Designing a minibinder for a SecB-like chaperone

The target is a SecB-like chaperone from an unclassified Rhodococcus.

Target sequence: MSQIAGIHGVFTNDIRAEAHHPPLDGPFILENNVNVMGQLSGDEMLVTARYVVTATTDDEDYPETAWTVDFKTIGVWELNSDAEGISHEALQSFALGYGVTTLHPYARETVQNLTGRLGYPGATIEILLSPMMGEEDIEIADPDTFEAS

Starting binder sequence: EEYRIIRTYELSPDIELYLVEGEDGKRYVALRAEDGYPLFDYQEYDPDDPDDDPNVVYFKQVRNVPIRLIRN

Backbone model:
């Protein structure tokens, strides 16, 4: 992290948005699939987070896919003068830690924007993705049973 | 499903990663996020694989449902 001078920019590309039906009534079940690529090139660090989000009606008998959005959110960071000091492990940690954390709010806004343009209600809150899982599903491990392998 | 924390990486006070092991013995990376712990496949770098670039990393999100982390 001390090797990062700052963020140069955030942008979105490869945008695809499809409404599979005329606007359907909710509620919807959202599935979010995120793939992350980190790339060190010269004095720049590139992190690409591809979001594929699909909404399906919550119908026991006849579930239907309402819409799909698929886009890449991309961040470019400038490195301090020495990119050669970055280990593969550090690249992994940066891409997933700082990279995804920085990019996710932009992706959330993109989903809200795209789904509204597809004719669905503009309530992006209803299409909040994997971060909707609460911490109450996390339990603290029993320290007496943990062993590193 | 439970995931045992093997190692914690504190990148900043607000950003933590965990190397974790699932019940299947397979390793993953969990990201501490505002609303949960998204889980990603862990891919070891193999220097003998000509397609495996040390300057490139990939993560595929495994699940977007709640998981359990076991802390030390």
């Amino acid at each position: 992290m001390s090797q990062i001078a700052g963020i140069h920019g955030v942008f979105t590309n490869d945008i695809r948005a499809e409404a599979h039906h005329p606007p359907l009534d909710g509620p919807f079940i959202l599935e979010n699939n995120v793939n992350v690529m980190g790339q060190l090139s010269g004095d720049e660090m590139l992190v690409t987070a591809r979001y594929v989000v699909t909404a399906t009606t919550d119908d026991e008998d006849y579930p239907e896919t309402a819409w799909t959005v698929d886009f890449k959110t991309i961040g470019v960071w400038e490195l301090n003068s020495d990119a050669e000091g970055i280990s593969h492990e550090a690249l992994q940690s940066f891409a997933l830690g700082y990279g995804v954390t920085t990019l996710h709010p932009y992706a959330r806004e993109t989903v809200q924007n795209l789904t509204g343009r597809l004719g669905y209600p503009g309530a992006t809150i209803e299409i909040l993705l994997s971060p909707m899982m609460g911490e109450e599903d996390i339990e603290i491990a029993d320290p007496d049973t943990f062993e590193a392998s | 499903e439970e995931y045992r924390i093997i190692r914690t990486y504190e990148l900043s006070p607000d950003i933590e990663l965990y190397l974790v092991e699932g019940e299947d013995g397979k390793r993953y990376v969990a990201l501490r996020a505002e609303d949960g712990y998204p889980l990603f496949d862990y891919q070891e770098y193999d220097p003998d694989d000509p397609d495996d670039d040390p300057n490139v990393v990939y993560f595929k999100q495994v699940r977007n449902v709640p998981i359990r982390l076991i802390r030390n």

All structures and binding effects here are computed, and would need experiments to confirm them.

1. Q: What does L17M, in the binder's second strand, do to the starting design?
A: Predicted binding is improved. L17 lies against target helix residues S93, L96 and G97, and methionine keeps the first two. With contacts lost rather than added, the cause is unclear, though a flexible, unbranched side chain may fit the helix more comfortably. This design becomes the template for further mutations.

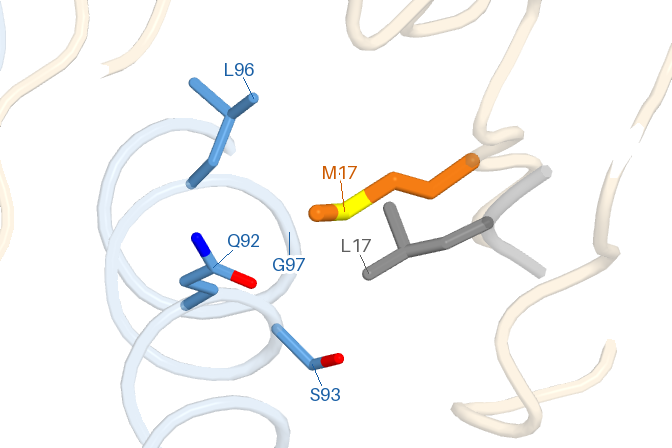
L17M near target Q92, S93, L96 and G97, with the old side chain gray, the new one orange and target residues blue. The close-ups each come from a single predicted structure, whose polar contacts are dashed; only those that persist from model to model count as bonds in the text.

2. Q: How does P38N, in the binder's fourth strand, compare with the template?
A: Predicted binding is essentially unchanged. Proline has no stable contact with the target, and asparagine only grazes target L128, apparently leaving its amide without a partner. The template keeps P38.

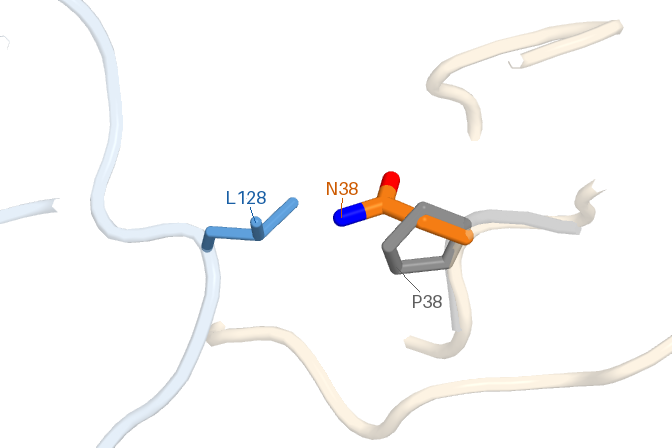
P38N beside target L128.

3. Q: What follows from G36L, in the same strand?
A: A large predicted loss, so glycine stays. G36 makes no lasting target contact, yet with leucine the complex cannot be modelled reliably. The binder's fold may need glycine's small size or backbone freedom here.

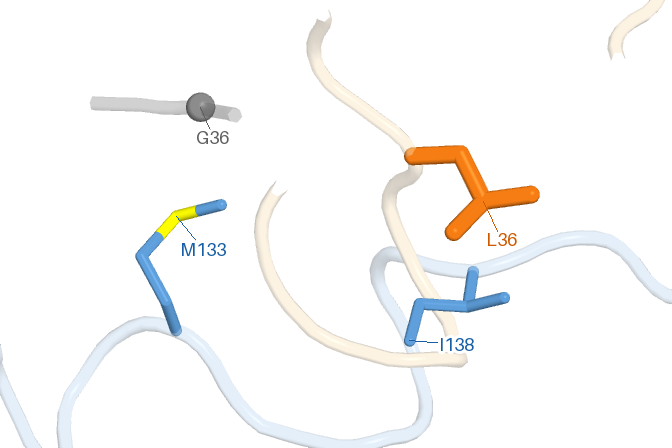
G36L laid onto the earlier design's pose, with target M133 and I138.

4. Q: What is the effect of L69Q, in the binder's C-terminal tail?
A: Predicted affinity decreases. Leucine only brushes target E139 and I140. With glutamine the pose shifts, and the residue forms a backbone hydrogen bond with target F28 and rests against L30 and A123. These added contacts do not explain the loss, and L69 is retained.

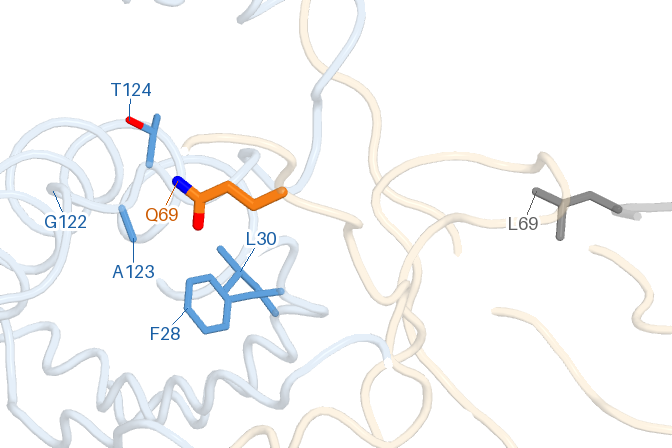
L69Q with target F28, L30, G122, A123 and T124, the old binder laid onto the new pose.

5. Q: How does the design fare with R32N, in the third strand?
A: It is predicted to weaken binding. Both side chains merely skim the target loop around L128 to S130, so the contacts offer little explanation. Arginine's positive charge may suit this acidic target, and it stays in the template.

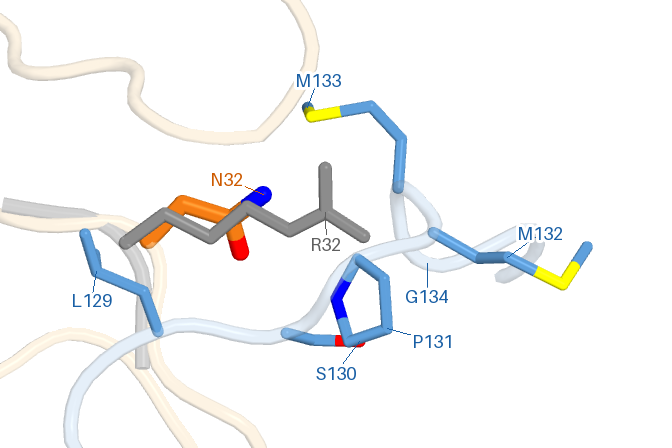
R32N beside the target loop from L129 to G134.

6. Q: What happens with Q61I, in the fifth strand?
A: Predicted binding is sharply reduced. Q61 pairs its backbone with target V34, adds a side-chain hydrogen bond to that backbone, and touches target N33. Isoleucine gives no dependable pose, perhaps because branching close to the backbone fits poorly here. The mutation is dropped.

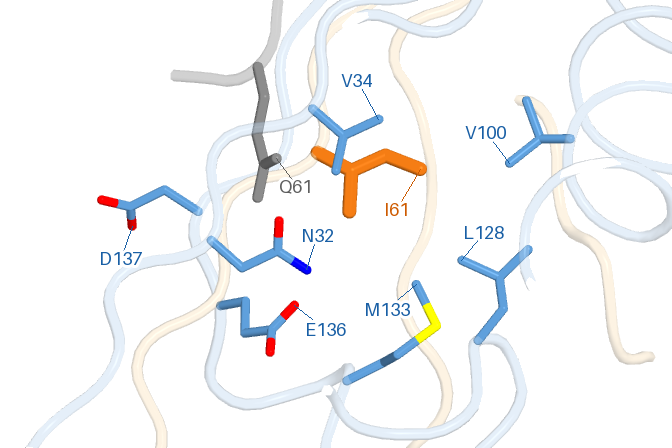
Q61I with target N32, V34, V100, L128, M133, E136 and D137.

7. Q: What does L11V do in the loop after the binder's first strand?
A: Predicted affinity increases. Leucine contacts target S93 and Y98, while valine also reaches G97. Nearby, binder Y9 now meets target Q92, binder I15 meets target T101, and the backbone of binder E10 hydrogen-bonds to target S93. A shorter side chain probably lets this loop settle closer to the helix. V11 joins the template.

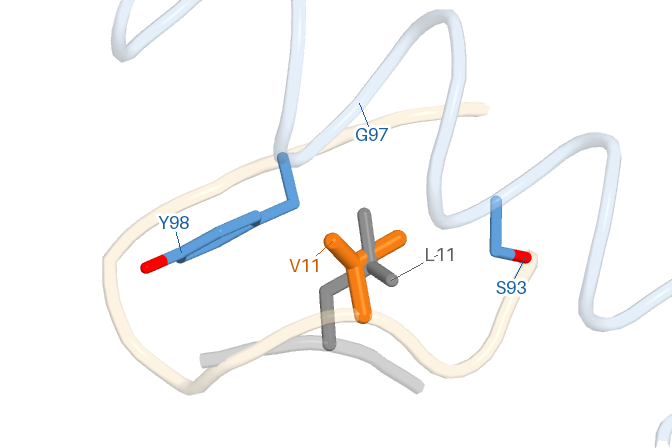
L11V against target S93, G97 and Y98.

8. Q: What comes of V57A, in the fifth strand?
A: There is no clear predicted change. Alanine gives up valine's packing against target G38 and H88, but keeps the backbone hydrogen bond with G38 and the contacts with L91 and Q92. Strand pairing may matter more here than side-chain bulk. The template retains V57.

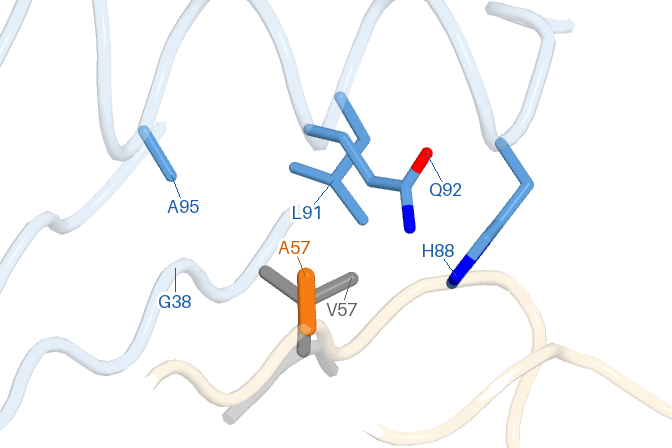
V57A among target G38, H88, L91, Q92 and A95.

9. Q: How does N72D, at the binder's C-terminus, affect the design?
A: Predicted binding stays about the same. Neither residue holds a contact with the target, so the added negative charge probably has little to act on. The mutation is not carried forward.

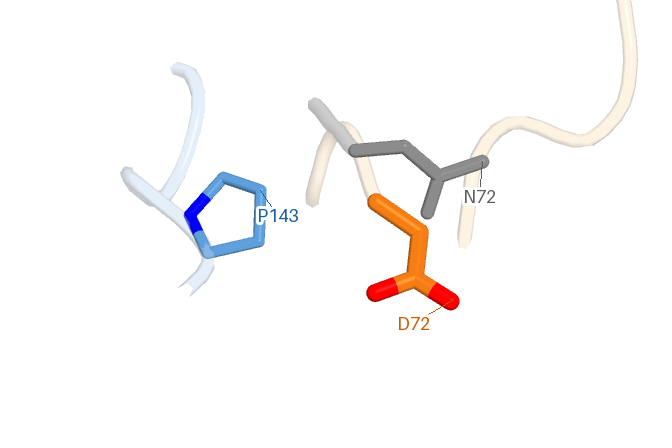
N72D shown with target P143.

10. Q: What happens with Q61F, in the fifth strand?
A: This is predicted to strengthen binding. The pose shifts, and phenylalanine loses glutamine's side-chain hydrogen bond and its contacts with target N33. It keeps the backbone pairing and packing with target V34, and now reaches target L128 and L129. A flat ring seems to bridge these nonpolar residues; since isoleucine fared so poorly, hydrophobicity alone appears insufficient. F61 enters the template.

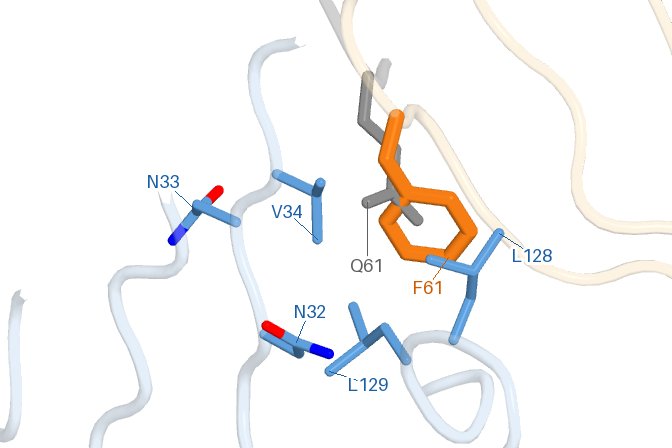
Q61F with target N32, N33, V34, L128 and L129.

11. Q: What is the result of I5A, in the first strand?
A: Predicted binding is reduced. Isoleucine sits against target I140, which alanine no longer reaches, and binder L31 loses contact with target L96. The larger side chain may both supply a hydrophobic contact and support the binder's sheet. I5 stays.

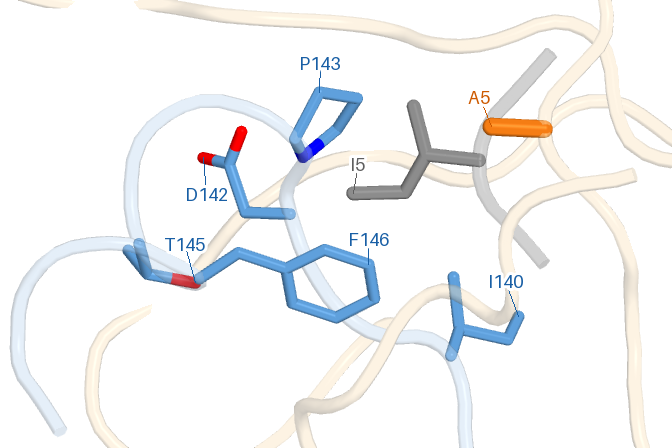
I5A with target I140, D142, P143, T145 and F146.

12. Q: What does D35G+P38N+N64V do, changing a binder loop and the fourth and fifth strands?
A: The combination gives a predicted gain, with a shifted pose. D35G removes a negative charge near target E126, plausibly easing repulsion. Binder P38 touched only target L128, whereas N38 hydrogen-bonds to the backbone of target I127 and L129 and packs against L128 and L129. Binder N64 hardly met the target, but V64 nestles against target L128, S130 and M132, with a backbone hydrogen bond to S130. No single mutation can take the credit, and P38N alone was neutral on an earlier template. All three are carried forward.

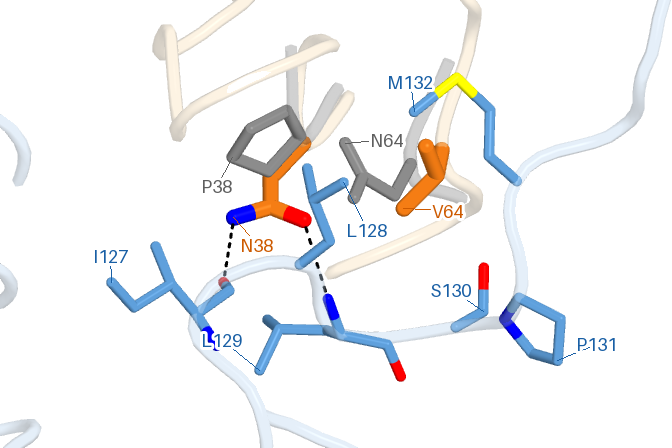
N64V and P38N along the target loop from I127 to M132.

13. Q: How does V11A, in the loop after the first strand, compare?
A: Predicted affinity holds roughly level. The pose shifts, and alanine trades valine's contacts with target S93, G97 and Y98 for one with A90. Hydrogen bonds from binder E10 to target S93 and from binder N38 to target I127 also disappear. The loop seems able to accommodate a small residue in another arrangement. V11 remains.

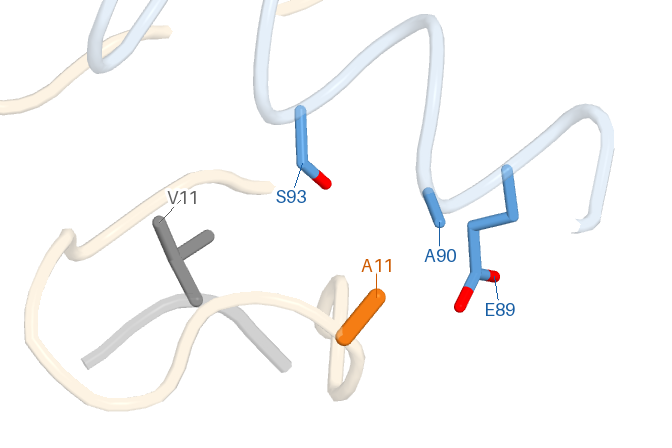
V11A with target E89, A90 and S93, the old binder laid onto the new pose.

14. Q: What about V11L, which restores the starting residue?
A: The result is a predicted loss. Leucine touches target S93 and Y98 but not G97, and the same two hydrogen bonds vanish. Alanine lost those without penalty, so leucine's bulk is a likelier cause. The template keeps valine.

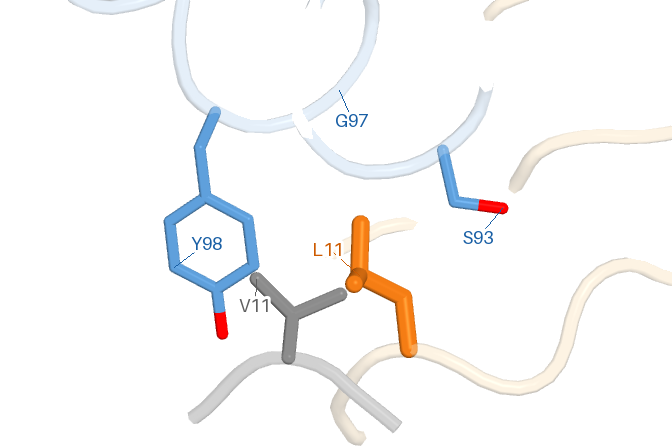
V11L against target S93, G97 and Y98.

15. Q: What does F59L do in the middle of the fifth strand?
A: Predicted affinity decreases greatly. Like phenylalanine, leucine pairs its backbone with target V36 and contacts V36, Q92 and L96. However, binder Y9 loses its packing on target Q92, and binder E10 its hydrogen bond to target S93. The ring probably fills the space between the target's strand and helix more completely. F59 is kept.

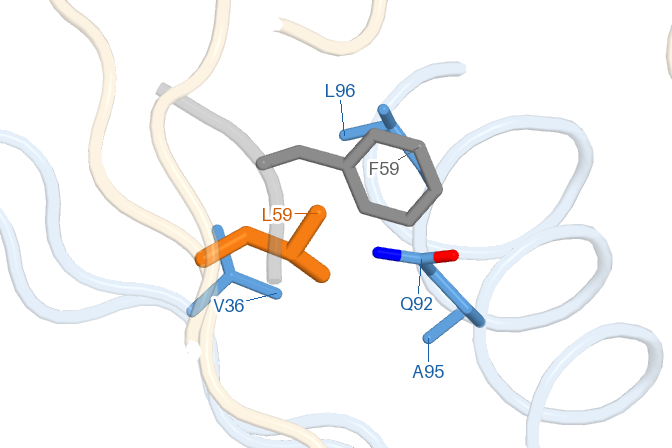
F59L among target V36, Q92, A95 and L96.

16. Q: How does F59V fare at the same position?
A: It is predicted to weaken binding severely. Valine keeps the same target partners, but the pose shifts, binder Y9 loses both its packing and its hydrogen bond with target Q92, and the bond from binder E10 to target S93 goes. Touching the same residues seems no substitute for filling the space. The template is unchanged.

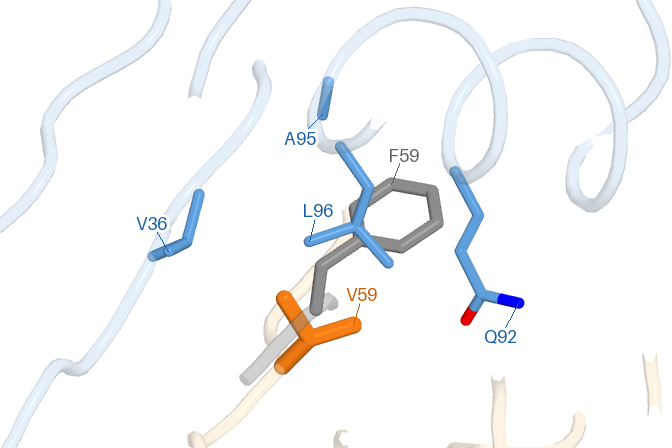
F59V among target V36, Q92, A95 and L96.

The best design overall is design 12, carrying L11V+L17M+D35G+P38N+Q61F+N64V. It shows a large predicted gain over the start, and its interface is modelled with confidence.

Final binder sequence: EEYRIIRTYEVSPDIEMYLVEGEDGKRYVALRAEGGYNLFDYQEYDPDDPDDDPNVVYFKFVRVVPIRLIRN

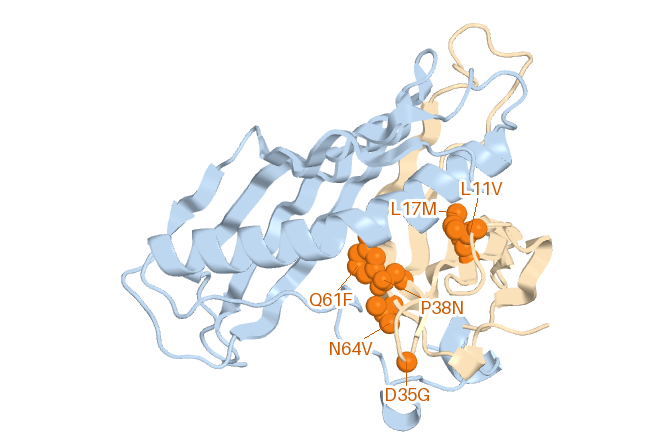
The whole final complex, with the target pale blue, the binder pale orange and side chains that differ from the start as orange spheres.

What does this target want from a binder? The predictions favor a strand that pairs with its own, with binder N55, V57, F59 and F61 making backbone hydrogen bonds to target L40, G38, V36 and V34. They favor phenylalanine at binder 59, between the target's strand and helix, and at 61, between that strand and the loop around L129. Position 57 tolerates alanine.

Along the target helix, they favor methionine at binder 17 and a compact residue at 11, beside a salt bridge from binder R7 to target E89 and contacts from binder Y9 to target Q92. At the target loop from I127 to M132, they favor a hydrogen-bonding asparagine at binder 38, a nonpolar valine at 64 and glycine at 35, taken as a set.

The predictions argue against smaller aliphatic residues at binder 59, isoleucine at 61 and leucine at 11 or 36. They also favor keeping binder I5, R32 and L69, despite their sparse contacts with the target.